Substitutions in a nanobody against a sponge death domain

How does a protein take hold of a surface where acidic side chains sit right beside small and hydrophobic ones? A carboxylate gives up water reluctantly and needs polar partners in exchange, while its nonpolar neighbors are best covered by hydrocarbon. That is the problem posed by this largely helical site on a death domain-containing protein from the sponge Amphimedon queenslandica. Our binder is a nanobody of 122 residues. All the structures and effects we discuss are computed predictions about the interface, and none is a measurement.

Here is the target: MASFGAISILYGRTLNIGDLDEVIALLERHNYSKASYNRLGLRLKISQNTLEKIKKDYREVDPCFTECLASWLRKADGVKKPTIGTLIAALRGIGENAVADGIDRERQ

And here is the starting nanobody: EVQLQASGGGLVQAGGSLRLSCAASGSTGNIIHLAWYRQSPGKERELVAKSIPRVIISADSVKGRFTISNDAAKNTVDLQMNSLKPEDTAVYYCNAFYRVIVGGRLGYAYVWGQGTQVTVSS

Predicted complex (target, then binder):
């Protein structure tokens, strides 16, 4: 069964909302806990106001995490270029170095 | 594992309509998305429409003309194609993205259906 390398194809280009499920899958494969989604969102340049609205609207960690990533991929709050590179940098910035390393190694 | 069965292609005049259908079977509880892609002669395979939880994605070239619909109870995804143009001529492929557990570890896989030819005559 041939894979078109959907997760590997995320590297090296600007991402969009159509990539949401693959970005989530990439984070899940590298054991991202999702509980730190608020800190991740801030590092991805999602505003605190947007993150507070997400928390109020969705309450639970999983849907909040999903909506945080969706907002990022839709370029909310003036986000310019959502890329795997900026995701890796944001993960390192919140101390998720094992996740960032795993994603970075898969790129190579 | 997941298997896909696609149907509904054929020849149609410009301005006409076709409905493609894709049924998933097997380990369907692990499916993350069902999608339709197409490949025109001399071009790379491109996404036409994708259905994932809470999100529907369509290519700009088909927005307003093509509608993807997902029936989770039947594990089917349909592509209703209206106002067809000769440039919609392509082989259309159904696709699933799904979770796989191997040795207790989370993985992911794609599966592709057989292509179905859509030909739009002018």
């Amino acid at each position: 069964m041939a894979s078109f390398g959907a997760i590997s194809i995320l590297y090296g280009r600007t991402l969009n909302i159509g990539d949401l499920d693959e970005v989530i899958a990439l984070l899940e494969r590298h054991n991202y806990s999702k509980a730190s989604y608020n800190r991740l969102g801030l590092r991805l340049k999602i505003s605190q106001n947007t993150l507070e609205k997400i928390k109020k609207d969705y309450r639970e960690v999983d849907p909040c995490f999903t909506e945080c990533l969706a907002s990022w991929l839709r370029k909310a709050d003036g986000v310019k270029k959502p890329t795997i590179g900026t995701l890796i940098a944001a993960l390192r910035g919140i101390g998720e170095n094992a996740v960032a390393d795993g994603i970075d190694r898969e790129r190579q | 594992e997941v298997q896909l069965q696609a149907s509904g292609g054929g020849l149609v005049q410009a301005g006409g309509s076709l409905r493609l259908s894709c049924a998933a079977s097997g380990s369907t509880g692990n499916i993350i998305h069902l999608a339709w892609y197409r490949q025109s002669p001399g071009k790379e395979r491109e996404l036409v429409a994708k259905s994932i939880p809470r999100v529907i994605i369509s290519a700009d070239s088909v927005k307003g003309r093509f509608t993807i619909s997902n029936d989770a109870a039947k594990n089917t995804v349909d592509l209703q194609m209206n106002s067809l143009k000769p440039e919609d001529t392509a082989v259309y492929y159904c696709n699933a993205f799904y979770r796989v557990i191997v040795g207790g570890r989370l993985g992911y896989a794609y599966v592709w259906g057989q292509g179905t030819q859509v030909t739009v005559s002018s």

Numbering runs sequentially along each chain, without an antibody scheme. At the outset, the binder's CDR1 and CDR2 gather around target D21, and CDR3 covers target E22, A25 and E28. Each variant is built on the best design so far, which we call the reference. Substitutions always belong to the binder.

We begin with R to K at position 54 in CDR2, and Y to F at 110 in CDR3. The arginine grazes target Y58, P63 and T66; the tyrosine rests against target A6 and hydrogen-bonds to E22. The predicted outcome for engagement of the target is a large loss. No reliable complex emerges. Phenylalanine lacks the hydroxyl that could serve E22, but we cannot separate its effect from the lysine's.

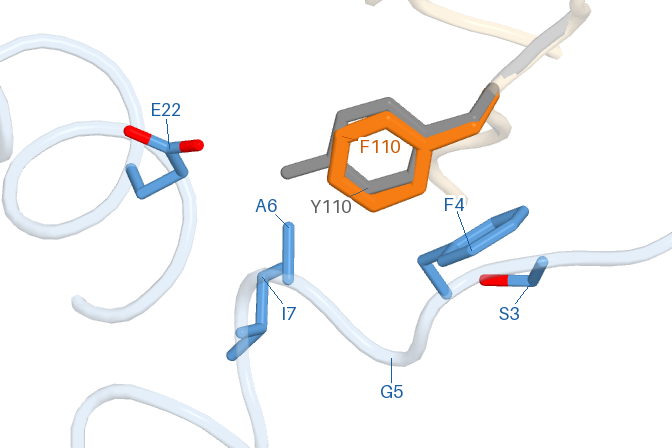
Y to F at 110, overlaid on the earlier pose near target A6 and E22, with the old side chain gray, the new one orange and target residues blue. The close-ups each come from a single predicted structure, whose polar contacts are dashed; the text goes by what most predictions agree on, which may be fewer bonds.

Next come I to R at position 52 in CDR2, and V to N at 111 in CDR3. The isoleucine lies against target L20 and D21, while the valine has no lasting contact. This variant probably binds about as well as the reference. R52 forms a salt bridge with D21, and N111 brushes the target's N terminus. But binder K50 loses its own bridge to D21, so one cation may simply replace another.

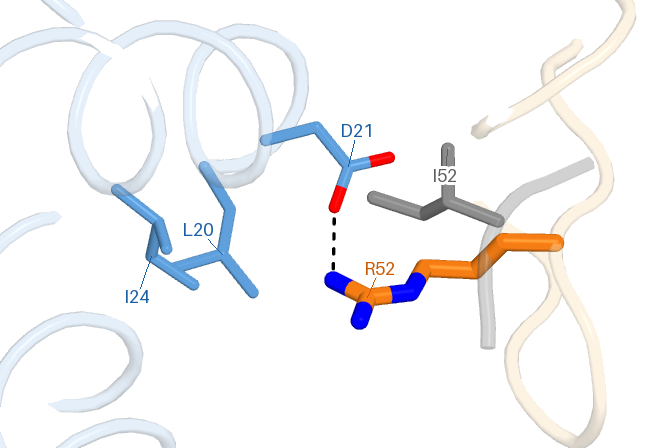
I to R at 52, beside target L20, D21 and I24.

Now take I to V at position 52, with F to V at 97 in CDR3, whose ring spans target D21, E22 and A25. Compared with the reference, this binder shows a steep loss of predicted affinity. The model cannot place it with confidence. Shrinking both side chains around D21 plausibly leaves too little surface to seat the loops.

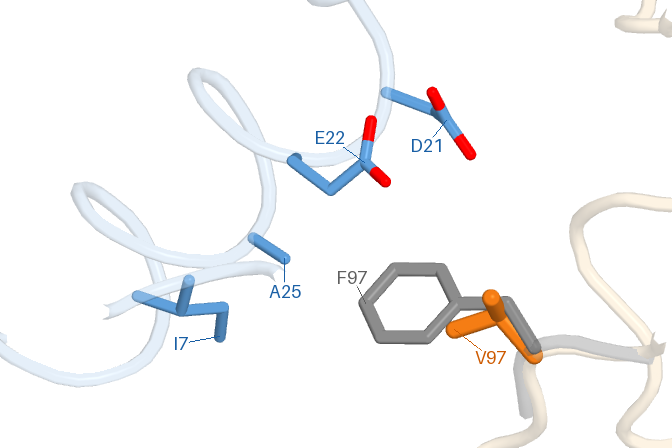
F to V at 97, overlaid on the earlier pose near target D21, E22 and A25.

Suppose position 97 goes from F to N, along with I to V at 57 in CDR2, where the isoleucine covers target I17 and G18. This variant will presumably bind on par with the reference. N97 hydrogen-bonds to D21, V57 keeps I17, and binder V55 reaches target L20 and A70, although K50 loses its salt bridge to E22. These new contacts may offset the missing ring.

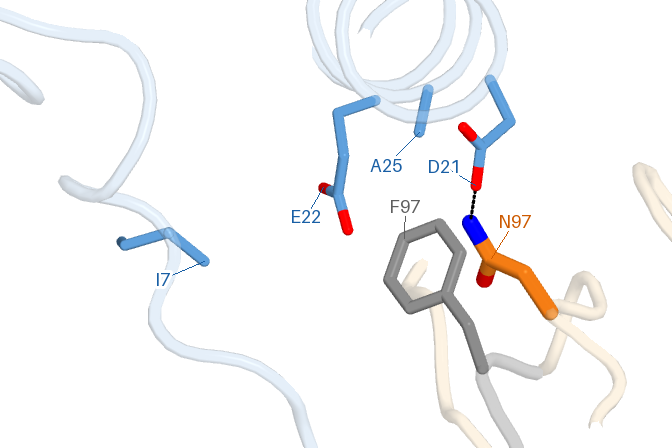
F to N at 97, with target D21, E22 and A25.

We turn to F to H at position 97 and Y to V at 110, replacing two rings that meet target E22. For binding, the pair is predicted to be very harmful. No dependable pose is found. Disturbing both neighbors of E22 at once may be too much, though either substitution could be responsible.

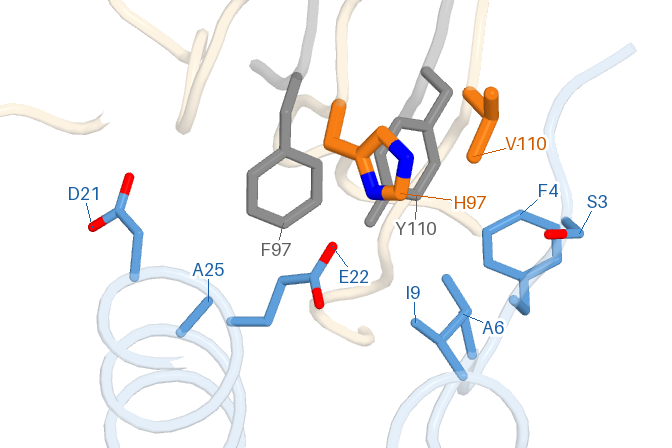
Y to V at 110 and F to H at 97, with target A6, D21, E22 and A25.

The next variant combines I to L at position 56, a CDR2 residue without a stable contact, and Y to L at 110, the partner of target A6 and E22. We annotate it as strongly affinity-enhancing in the prediction, and it becomes the reference. The pose shifts. The backbone of L56 hydrogen-bonds to target R74, and binder V55 settles against L20 and A70. L110 makes no lasting contact, and binder K50 and F97 both let go of E22. The gain may come from better seating of CDR2. Evidently the tyrosine's hydrogen bond is dispensable here, which cautions us against blaming the earlier losses on it alone.

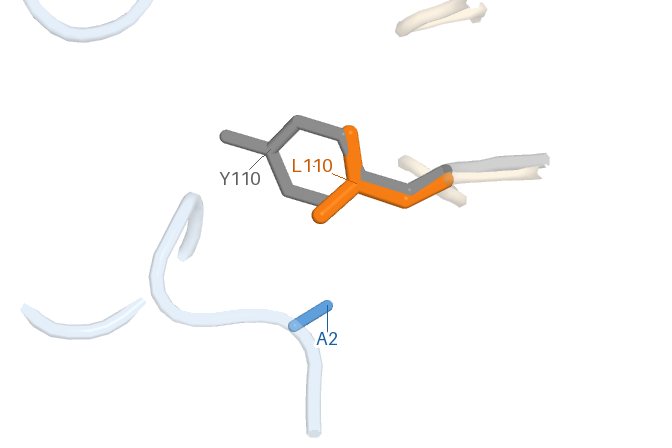
Y to L at 110 near target A2, with the old binder superimposed on the new pose.

With both leucines in place, we try I to M at position 32 in CDR1, and K to H at 50 in CDR2. The isoleucine touches target D21; the lysine forms a salt bridge with D21 and hydrogen-bonds to the backbone of G18. The modelled outcome for engagement is a severe loss, with no credible complex. Histidine is shorter and mostly uncharged, so it probably cannot do the lysine's work, though the methionine may contribute.

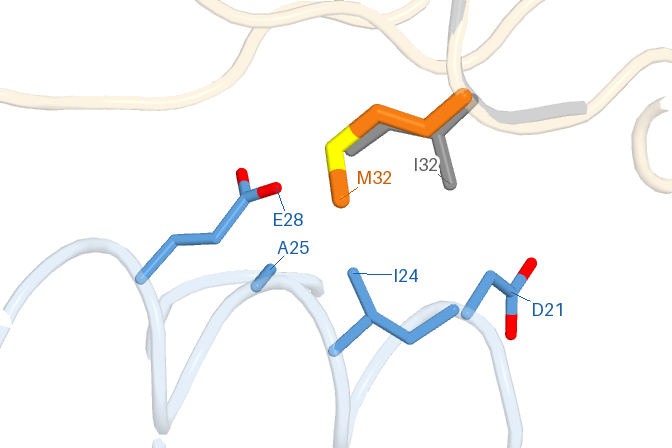
I to M at 32, overlaid on the earlier pose near target D21, I24, A25 and E28.

Consider R to T at position 54, now lying against target Y58, and A to V at 109, a CDR3 residue with no regular partner. The variant probably binds about equally well. T54 keeps Y58 and adds a hydrogen bond to target E67, while V109 meets A2. The extra contacts bring no evident benefit, perhaps because they are peripheral.

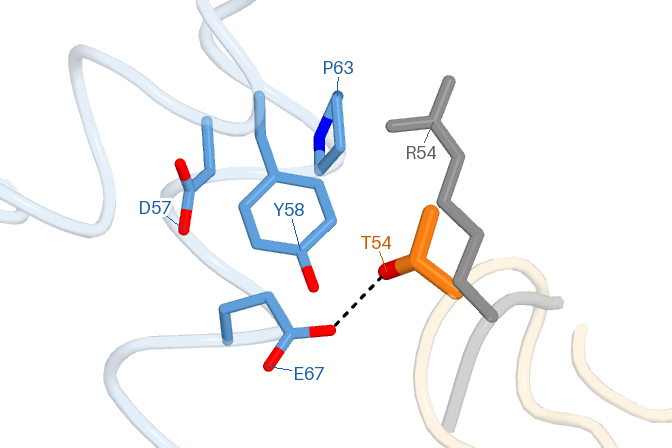
R to T at 54, with target Y58, P63 and E67.

Position 109 next goes from A to H, together with H to N at 33 in CDR1. The alanine is still unengaged, and H33 hydrogen-bonds to target D21. Relative to the reference, computed affinity falls sharply. The binder finds no well-defined placement. Asparagine can also donate hydrogen bonds, so the trouble could be its geometry or the added bulk at 109.

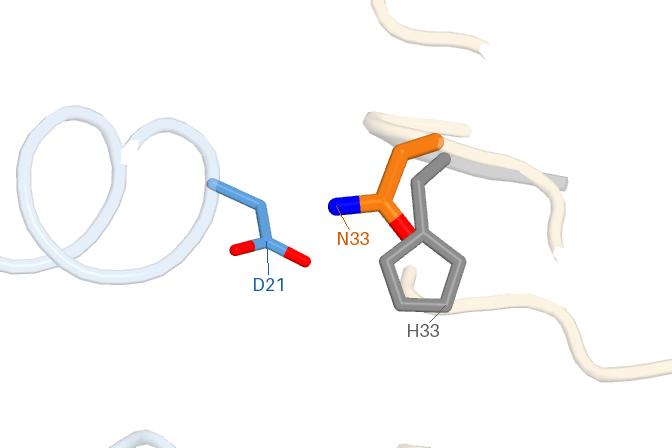
H to N at 33, overlaid on the earlier pose beside target D21.

Now we have R to I at position 54, by target Y58, and Y to I at 108 in CDR3. This tyrosine lies across target A25 and R29, hydrogen-bonding to E28 and the backbone of A25. The variant will presumably bind much more weakly. I54 retains Y58, and I108 keeps A25 and pairs its backbone with target S3. However, its contacts with E28 and R29 disappear, as does the bond from binder L56 to R74. Loosening both loops may explain the drop.

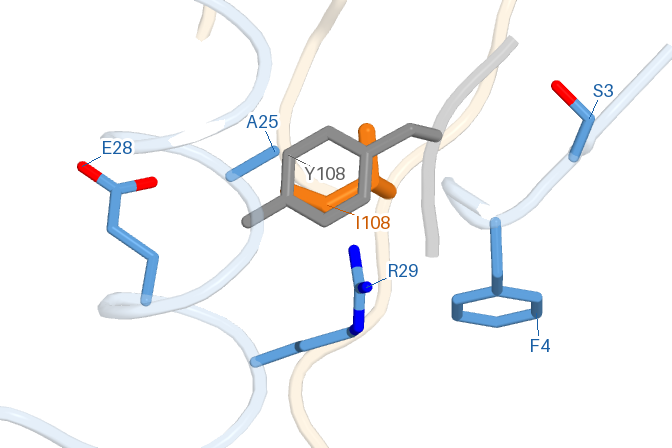
Y to I at 108, with target S3, A25, E28 and R29.

What about Y to F at that same position 108, with R to A at 105, a CDR3 residue that has no persistent contact? For binding, this combination is predicted to be highly damaging. No trustworthy pose results. The ring can no longer hydrogen-bond, but the arginine might also matter indirectly, through loop shape or charge, so the cause remains open.

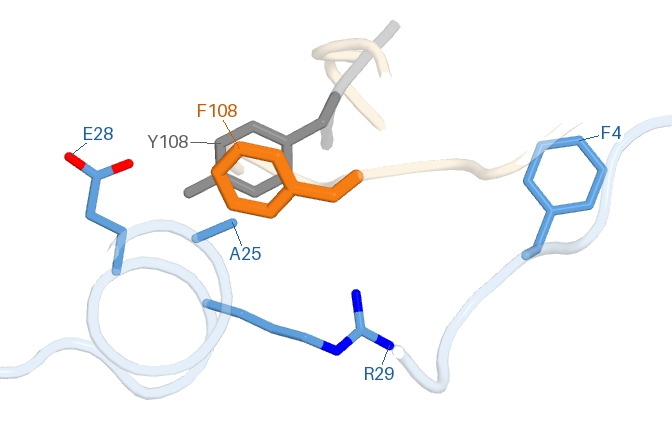
Y to F at 108, with target F4, A25, E28 and R29.

Back in CDR2, we make P to V at position 53 and I to V at 57. The proline has no settled contact, and the isoleucine touches target I17. Our annotation is a predicted enhancement of affinity, and both valines enter the reference. V53 reaches target T66, V57 covers I17 and G18, and binder K50 moves against G18. Small branched side chains seem to fit this stretch, and removing proline may let the loop adjust, though neither substitution is tested alone.

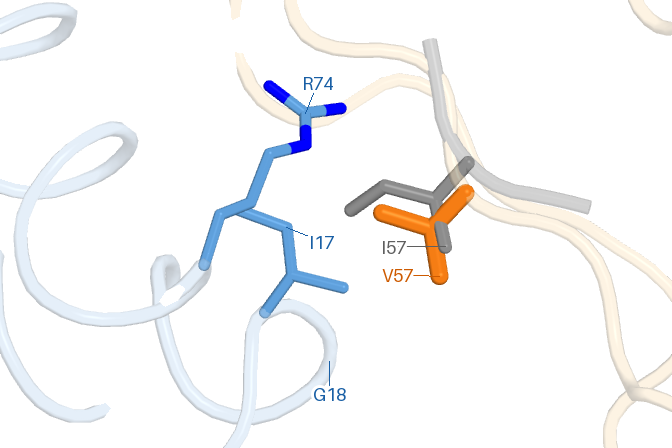
I to V at 57, with target I17, G18 and R74.

Next are I to Y at position 52, against target L20 and D21, and F to H at 97, against D21 and A25. The predicted result for engagement is a heavy loss. Y52 actually touches more, adding target I24 and T66 and a hydrogen bond to D21. But H97 loses A25, binder I32 leaves D21, and K50 comes away from G18. The larger ring may gain its contacts by displacing its neighbors.

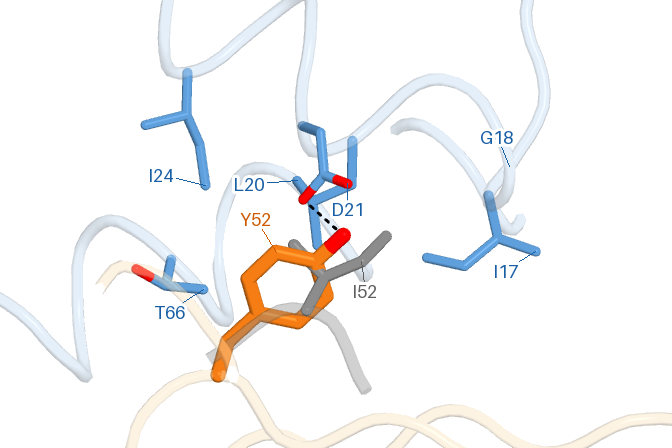
I to Y at 52, with target G18, L20, D21, I24 and T66.

We then try K to L at position 50 and V to M at 55. The lysine engages target G18 and D21, and the valine sits against I17 and L20. This variant probably binds far worse. It has no convincing docked arrangement. Leucine, like histidine earlier, cannot supply a full positive charge beside D21, which is a likely reason, although methionine could also crowd its patch.

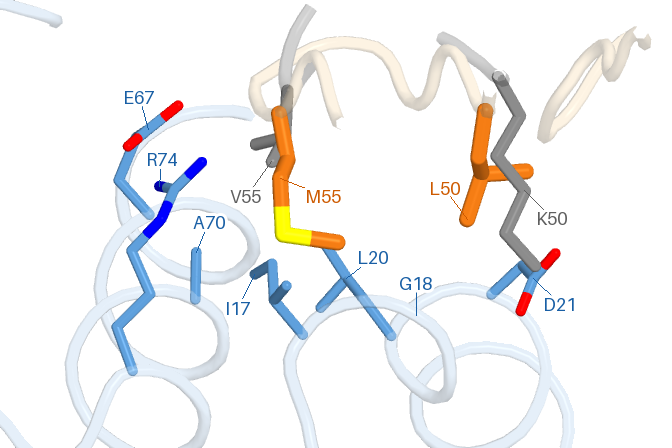
K to L at 50 and V to M at 55, overlaid on the earlier pose near target I17, G18, L20 and D21.

Here we pair F to L at position 97, over target D21 and A25, with Y to F at 108. The tyrosine still hydrogen-bonds to A25 and E28, and its backbone now pairs with target A2 and S3. Against the reference, the binder shows a major loss of expected affinity. Its position cannot be established. Both residues border A25, so changing them together may unsettle CDR3.

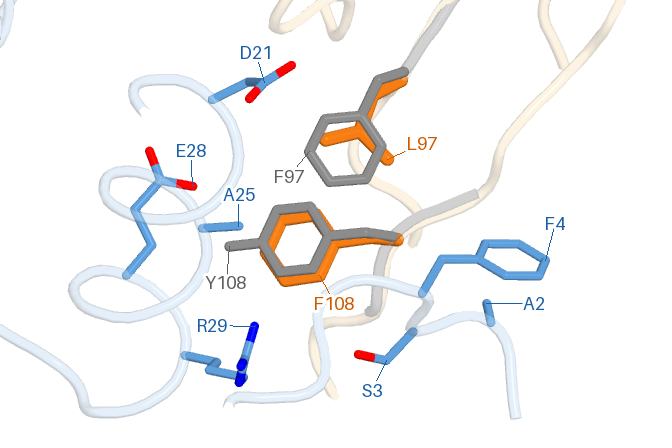
Y to F at 108 and F to L at 97, overlaid on the earlier pose near target D21, A25, E28 and R29.

Staying in CDR3, take R to N at position 99 and A to P at 109. The arginine forms a salt bridge with target E28, while sitting near the like-charged K34; the alanine just skims A2. Binding will presumably be much weaker. Again, no reliable complex forms. Asparagine gives up the charge pairing, and proline restricts the backbone next to Y108; either could be costly.

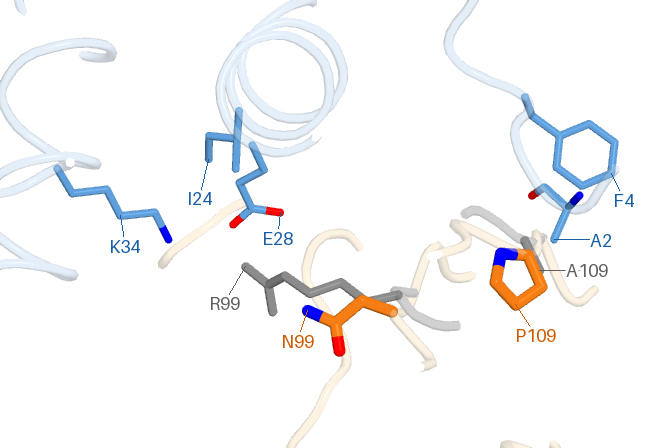
R to N at 99 and A to P at 109, overlaid on the earlier pose near target A2, E28 and K34.

Now H to S at position 33 accompanies Y to F at 108. The histidine hydrogen-bonds to target D21, and the tyrosine to A25 and E28. For binding, this pair is predicted to be beneficial, and it becomes the reference. S33 keeps the hydrogen bond and nestles against D21, F108 lies over A25 and R29, and binder F97 regains E22. A compact donor may let the surfaces close more snugly. So the tyrosine hydroxyl is not essential, and the earlier losses with F108 may reflect the accompanying substitutions or the surrounding sequence.

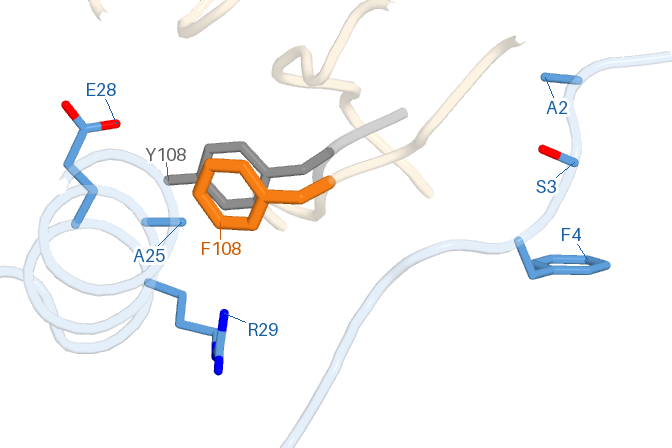
Y to F at 108, with target S3, A25, E28 and R29.

From here we try F to Y at position 97, over target D21, E22 and A25, and F to V at 108, over A25 and R29. We annotate this as roughly affinity-neutral in the model. Y97 keeps the ring's contacts and adds a hydrogen bond to E22. V108 leaves the helix and pairs its backbone with target S3, while binder V102 and A109 pick up F4 and A2. Gains and losses may cancel.

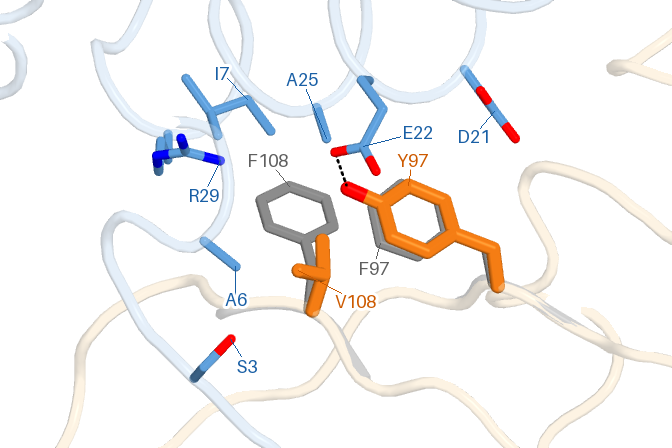
F to Y at 97 and F to V at 108, with target S3, E22, A25 and R29.

Another variant carries I to R at position 32, which touches target D21, and F to L at 97, which spans D21, E22 and A25. The predicted effect on engagement is a large loss. R32 leaves D21 for a salt bridge with E28, L97 retains only D21, and binder V53 loses T66. The new charge pair apparently cannot repay the lost packing.

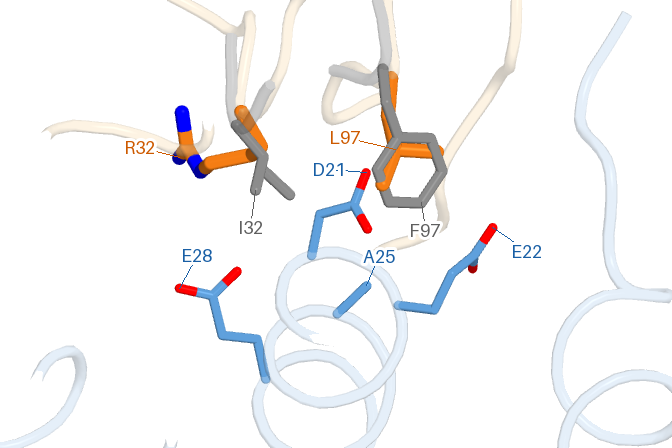
F to L at 97 and I to R at 32, with target D21, E22, A25 and E28.

The best design overall therefore carries S33, V53, L56, V57, F108 and L110. It has a confidently modelled interface and is predicted to bind far better than the starting nanobody.

Its sequence is: EVQLQASGGGLVQAGGSLRLSCAASGSTGNIISLAWYRQSPGKERELVAKSIVRVLVSADSVKGRFTISNDAAKNTVDLQMNSLKPEDTAVYYCNAFYRVIVGGRLGFALVWGQGTQVTVSS

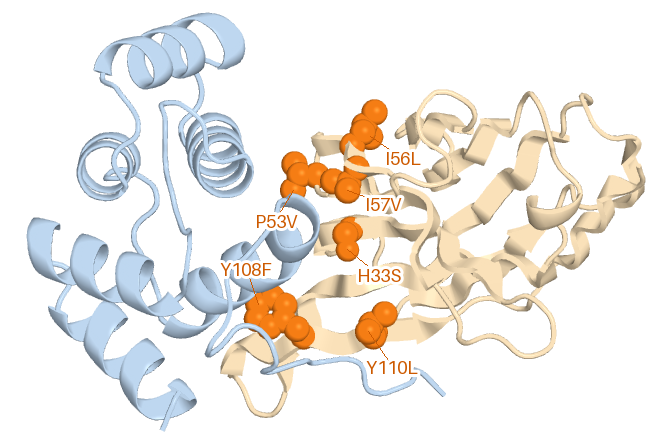
The whole final complex, with the target pale blue, the binder pale orange and the side chains that differ from the start as orange spheres.

So what does this target want? Since substitutions come in pairs, our assignments are inferences. The predictions favor surrounding target D21 with a lysine at binder position 50, a small hydrogen-bond donor at 33, and isoleucines at 32 and 52. They favor compact hydrophobic residues in CDR2: valines at 53, 55 and 57 against target T66, L20 and I17, and leucine at 56, whose backbone meets R74. In CDR3, they favor an aromatic ring at 97 over target D21, E22 and A25, arginine at 99 opposite E28, and phenylalanine at 108 over A25 and R29. Position 110 need not touch the target.

The predictions argue against removing the charge at 50 or 99, and against valine, leucine or histidine at 97, although asparagine there is tolerated in one pairing. They also discourage adding a bulky ring or a salt bridge where it costs the packing that already surrounds D21.